Redesigning a minibinder against a Paenibacillus metallopeptidase

The binder covers a largely nonpolar surface, made of helices and neighbouring loops, on an M67 family metallopeptidase from Paenibacillus. All structures and binding outcomes here come from prediction, and none from measurement.

Target sequence: MNDYDHKLFPTSNWVILPSVYLQLEKDSLTRYPQEACGILLGEATAASAVIDDYVPLNNTSSQPEQHFSLEPREWVKYCYHPRLLGLFHSHPTAPPYPSQTDLLQLPLFADLLKLYVIGSCEGKRPGANARPDFTMQGYYIIRDQRGLFALSKAELVQV

Starting binder, 86 residues: GNKKKRRILVKVVEKLARIFAGMDADFSAVLNDEEIVEAAIDKVLDLNPGVDDDDVDEDLLGDQLIEILFEPYDAVKEEKKRRRRR

Computed backbone of the complex, before any changes:
Amino acid sequence: MNDYDHKLFPTSNWVILPSVYLQLEKDSLTRYPQEACGILLGEATAASAVIDDYVPLNNTSSQPEQHFSLEPREWVKYCYHPRLLGLFHSHPTAPPYPSQTDLLQLPLFADLLKLYVIGSCEGKRPGANARPDFTMQGYYIIRDQRGLFALSKAELVQV
Amino acid sequence: GNKKKRRILVKVVEKLARIFAGMDADFSAVLNDEEIVEAAIDKVLDLNPGVDDDDVDEDLLGDQLIEILFEPYDAVKEEKKRRRRR
């Protein structure tokens, strides 16, 4: 492996504030069993990013338990926002990995975003009062060897 | 004058059309309808007379245009709801 391969892929540290993590968890559990979705704001450089705010958006999908859609009126407010970092959505009953539908829709967002975060409310829930556990996985938006948009796992550090 | 403001507003429409081309067919149709777009631009110009004495506020013009463009979008969505309920 030569040094060019290392420089071609992002090595950024992505930080998520604990308050944002809690907001993502709360929103996802509140909207369960529908997919939560919204905007991730913050500051980014070529080497790092800090996710410091979350703006929940209405899920306008006709099938909100399996998909999400954004209202154009709401989305347009953020398309040029100088602090726009990424999108979040949750999978109520699936792992925090991109579905085939998520990947097919990725070109709609890819030129505007630096990262994509998927939450999951699936998990073991002991007892009658148990709640879904919340987990999440961050992703860089990259182009694969065919030039198509793809998601590559990113380490999100909670500070 | 109005030529500078109109140029700014046309560029906003062109940019929105690129963003929404594959995202929302109804809003994309609004953005590509020349009569609707020209009417919306004229409305923004009517809201901003005499701005040439100050620096043009491109963000304000863009925000106003976007709000006005959603009026025909809302009308298209309401007509589709009526057709589906029949």

Helix 1 of the binder lies against target P72, W75, V76, C79, Y80, L108 and F109, while helix 4 meets target P72, R73 and V76. Changes are always made in the binder, and each mutant is compared with the parent, the best design so far.

We begin with V12L/M23F in helix 1. V12 has no steady partner, and M23 rests on target W75, L108 and F109. The predicted effect is strongly positive, and this mutant becomes the parent. L12 reaches target Y80, while F23 keeps the methionine's partners and adds target L70 and P72. Both larger side chains probably bury more nonpolar surface, though their shares cannot be separated.

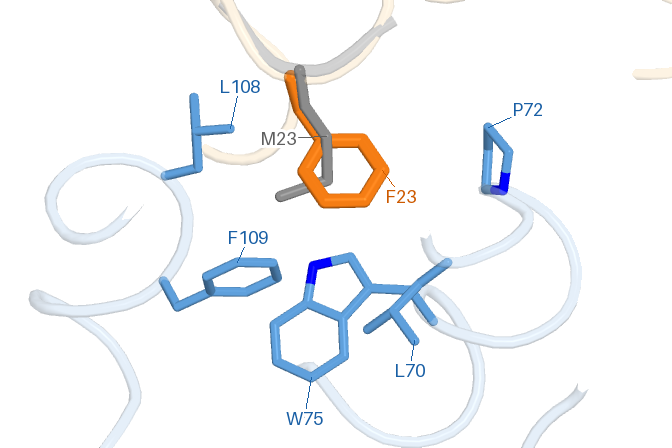
M23F beside target L70, P72, W75, L108 and F109, with the old side chain gray, the new one orange and target residues blue. Throughout, dashed lines are the polar contacts of just the one model drawn; the description keeps to bonds found in a majority of the models.

In K15F/D59Y/D63N, the lysine starts against target Y80, and neither helix 4 aspartate has a steady contact. The mutant ranks higher, so all three changes carry forward. The binder shifts, and F15 meets target C79 and L112. Y59 hydrogen-bonds to the backbone of target K77 and lies against Y80, H81 and P82. Binder N63 and the G62 backbone hydrogen-bond to target Y80. Neutral side chains seem to suit this area better than the original charges.

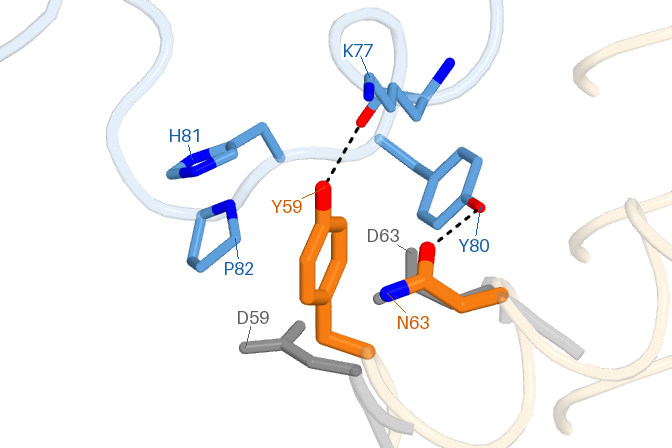
D59Y and D63N near target K77, Y80, H81 and P82, with the old binder laid onto the new pose.

L12P/F23N/D74P alters the leucine on target Y80, the phenylalanine by target W75, and the helix 4 aspartate that forms a salt bridge with target R73. It ranks far lower, and no reliable pose emerges. Prolines disrupt helices and asparagine is a poor match for a nonpolar patch, so any of the three could be responsible.

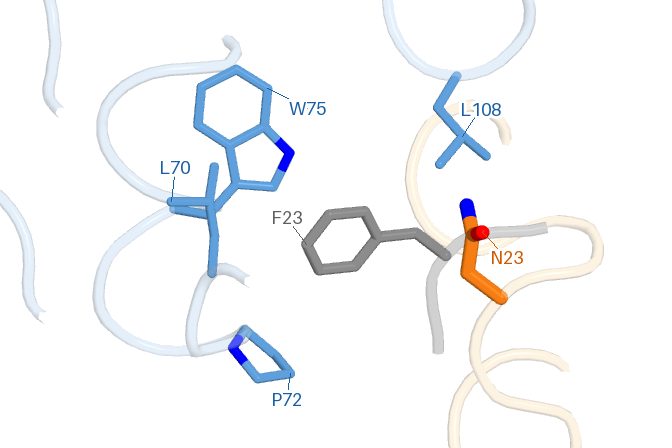
F23N near target L70, P72, W75 and L108, with the mutant laid onto the parent's pose.

Next comes F15N/D24S/Y59R. In the parent, F15 covers target C79 and L112, loop residue D24 touches target P72, and Y59 spans target K77, Y80, H81 and P82. Predicted binding is much weaker. S24 still touches target P72, but N15 only grazes Y80, R59 keeps just P82, and the backbone hydrogen bonds to Y80 vanish. Losing the two aromatic rings is the likely cost.

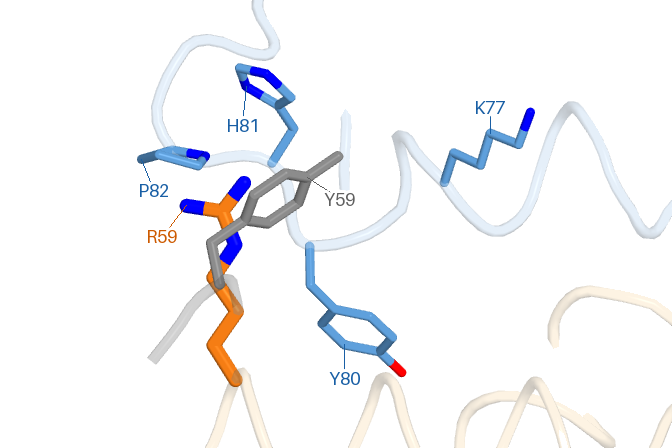
Y59R with target K77, Y80, H81 and P82.

R18N/F20I changes two helix 1 residues: R18, without a steady partner here, and F20, which sits among target P72, W75, V76 and C79. The predicted effect is negative. N18 finds no partner either, and I20 just brushes target P72 and V76. A short, branched side chain probably cannot fill the space that the ring occupies.

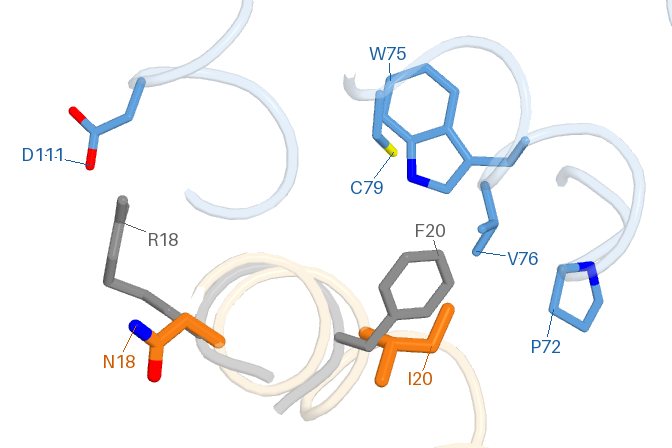
F20I and R18N with target P72, W75, V76, C79 and D111.

D24R/N63H/D74S replaces the residues touching target P72, hydrogen-bonding to Y80 and pairing with R73, respectively. This mutant ranks far lower and has no dependable placement. Removing two acids and adding an arginine may be unfavorable near target R73, and histidine may not reproduce the asparagine's hydrogen bonds.

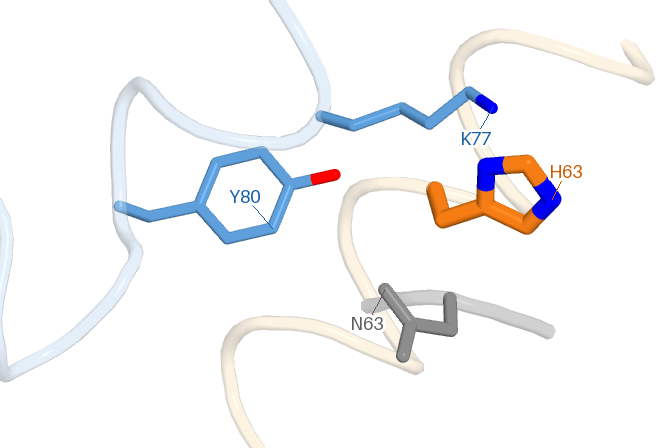
N63H with target K77 and Y80.

Consider L16I/F23Y/F70N. L16 contacts target V76 and Y80, F23 occupies the patch by target W75, and F70 in helix 4 covers target P72, R73 and V76. The mutant is predicted to bind more weakly. I16 keeps its partners, and Y23 stays in the patch, hydrogen-bonding to the backbone of target L70. N70 hardly reaches even target R73, making the lost ring the main suspect.

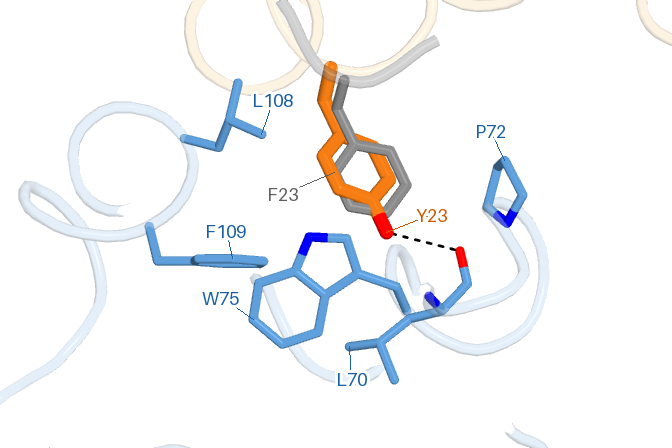
F23Y with target L70, P72, W75, L108 and F109.

L12V/D24M restores the original valine where leucine meets target Y80, and replaces the aspartate on target P72. The predicted effect is strongly negative, leaving the pose uncertain. Valine may fall short of target Y80, as it does in the starting design. That design docks nonetheless, so D24M may well contribute.

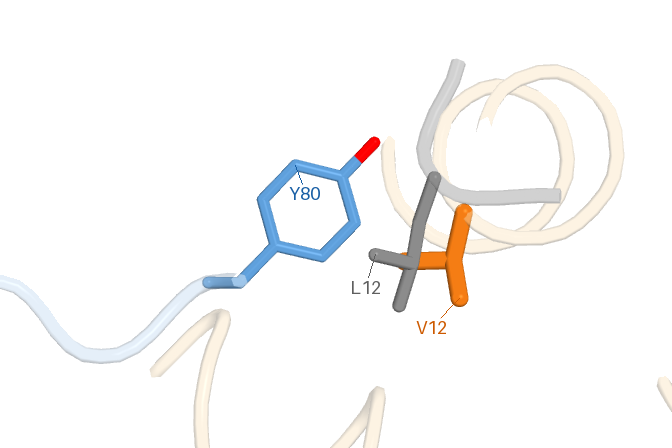
L12V with target Y80.

With F20V/D74F, the changes fall on the ring against target P72, W75, V76 and C79 and on the partner of target R73. The mutant ranks far below the parent and cannot be placed with confidence. Valine presumably leaves a gap, and phenylalanine cannot form a salt bridge.

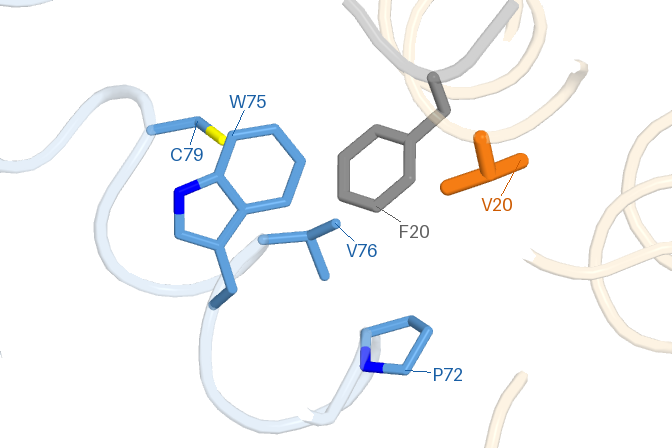
F20V with target P72, W75, V76 and C79.

F15A/F70Y involves the ring on target C79 and L112 and the ring on target P72, R73 and V76. It ranks lower. A15 makes no lasting contact, and Y70 retains only target R73. Alanine is probably too small, while the added hydroxyl may fit poorly against nonpolar neighbours.

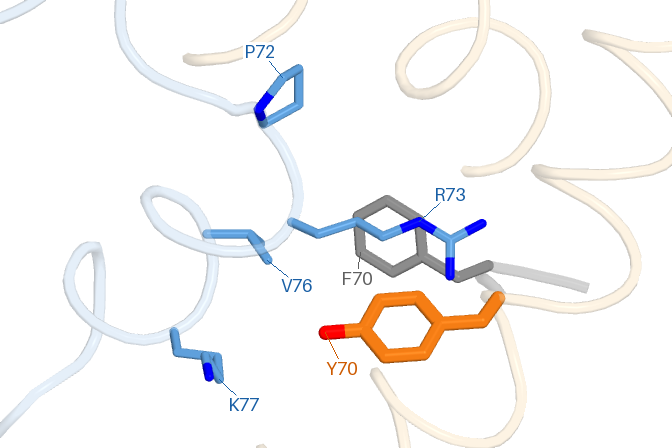
F70Y with target P72, R73, V76 and K77.

L12F/L16Y enlarges two leucines, both touching target Y80, with L16 also on V76. Binding is predicted to be much weaker. F12 stays on target Y80, but Y16 holds only V76, and the hydrogen bonds from binder Y59 and G62 are lost. The extra bulk plausibly crowds the area where both helices meet the target tyrosine.

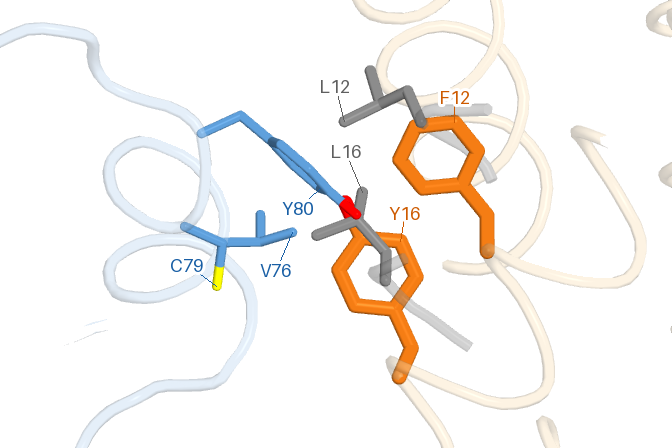
L16Y and L12F with target V76, C79 and Y80.

In F23L/F70Y, the old residues cover target L70, P72, W75 and L108 on one side and P72, R73 and V76 on the other. The predicted effect is large and negative. L23 keeps only target P72, and Y70 only R73. The binder shifts and its E67 pairs with target R73 and K77, but these salt bridges apparently cannot replace the lost nonpolar packing.

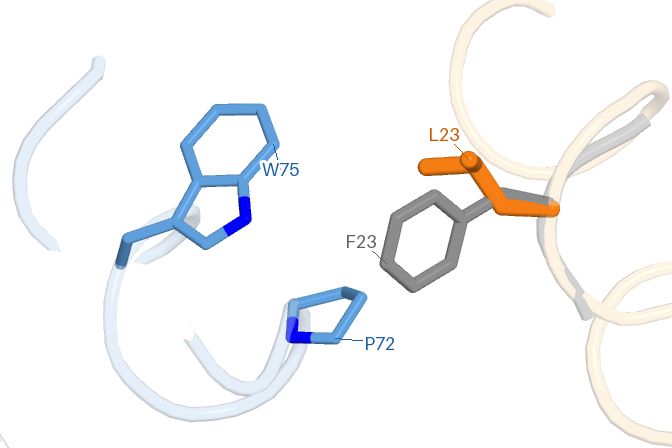
F23L near target P72 and W75, with the old binder laid onto the new pose.

L16W/G62L/F70R changes the leucine on target V76 and Y80, the glycine whose backbone bonds to Y80, and the ring over target P72, R73 and V76. It ranks far lower, with no trustworthy pose. Tryptophan and leucine may crowd target Y80, and the new arginine may repel target R73.

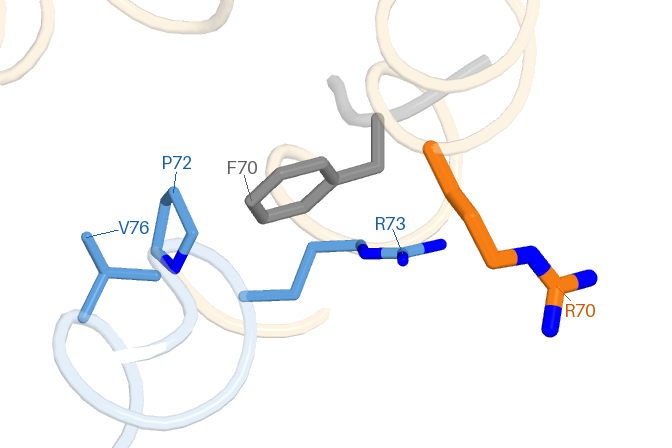
F70R with target P72, R73 and V76.

P49A/I66V pairs a change at a loop proline, which has no steady target contact, with one at the helix 4 isoleucine on target V76 and Y80. The mutant is predicted to bind more tightly and becomes the parent. A49 makes no steady contact, and V66 has the same partners as the isoleucine. The contacts do not explain the gain.

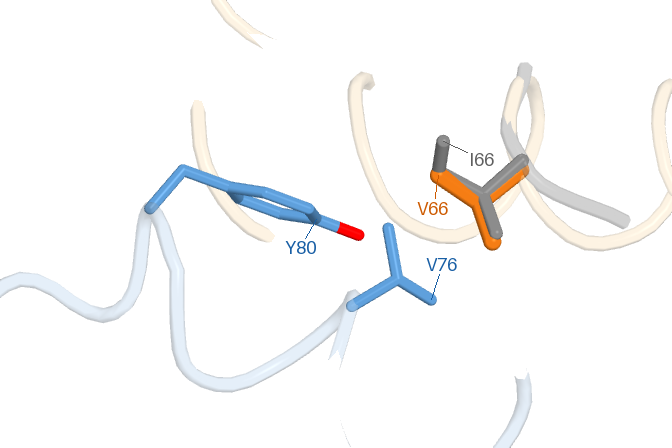
I66V with target V76 and Y80.

G62A/D74I acts on the backbone hydrogen bond to target Y80 and the salt bridge to target R73. It ranks much lower. A62 and I74 still touch those residues, but both polar interactions disappear, along with the bond from binder Y59 to target K77. Even a methyl group may hold helix 4 too far from the target, although the lost charge pair could matter as much.

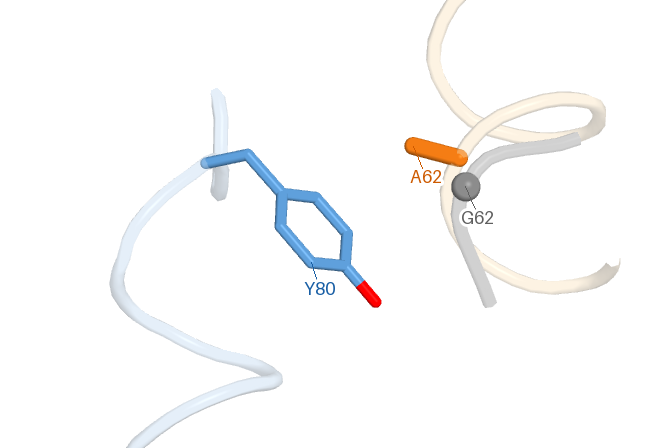
G62A with target Y80.

In F20M/L31F/E67D, only F20 starts with steady partners, target P72, W75, V76 and C79. The ranking is about level, so the parent stays. M20 keeps all but target C79, F31 in helix 2 has no steady contact, and D67 in helix 4 forms a salt bridge with target K77. Flexible methionine seems to fill much of the ring's space, and the new bridge may offset some lost packing.

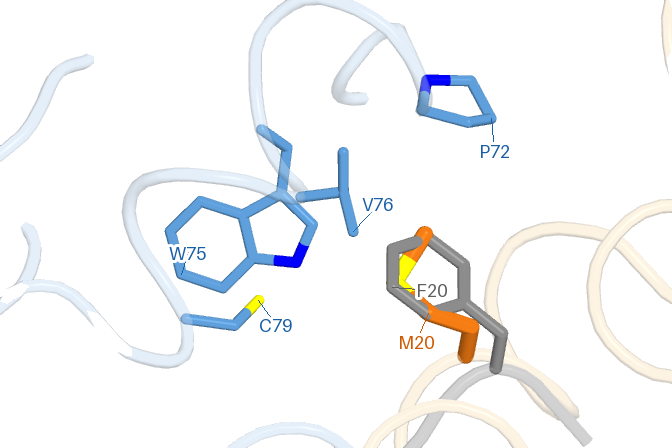
F20M with target P72, W75, V76 and C79.

N2G/F20M/E67D again changes F20, in that same hollow, and E67, together with N2, which like E67 has no steady partner. The predicted effect is roughly neutral, and the parent is retained. G2 makes no steady contact, M20 touches target P72 and V76, and D67 again pairs with target K77. The repeat suggests that F20M/E67D is an even trade.

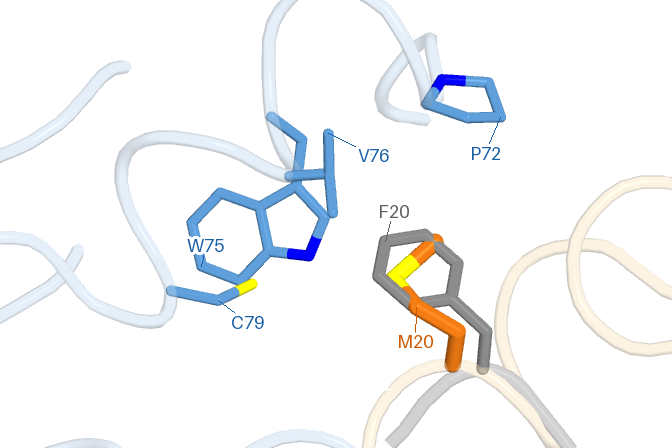
F20M alongside target P72, W75, V76 and C79.

The best design overall carries V12L/K15F/M23F/P49A/D59Y/D63N/I66V. It ranks far above the start, and its interface is confidently predicted. In this model, binder R18 also forms a salt bridge with target D111.

Final binder: GNKKKRRILVKLVEFLARIFAGFDADFSAVLNDEEIVEAAIDKVLDLNAGVDDDDVDEYLLGNQLVEILFEPYDAVKEEKKRRRRR

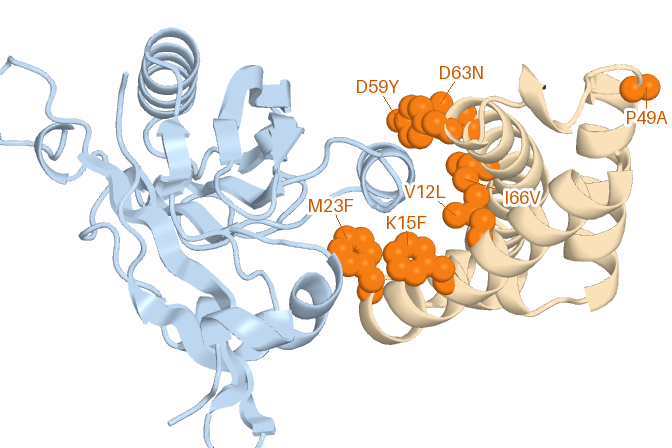
The final complex, with the target pale blue, the binder pale orange and side chains that differ from the start as orange spheres.

What does this target want? The predictions favor broad nonpolar cover from P72 to C79 and across to L108 and L112, supplied by phenylalanines at binder positions 15, 20, 23 and 70. Methionine can stand in at 20, at least alongside D67. Around target Y80, they favor a close fit: leucines at binder positions 12 and 16, glycine at 62 and valine at 66, with Y59 and N63 providing hydrogen bonds. They also favor keeping binder D74 opposite target R73, and D24 by target P72.

The predictions argue against small or polar replacements for the phenylalanines, extra bulk at binder positions 12, 16 and 62, prolines in the contacting helices, and giving up nonpolar packing for new salt bridges. Since every mutant combines changes, these preferences are inferences from recurring patterns.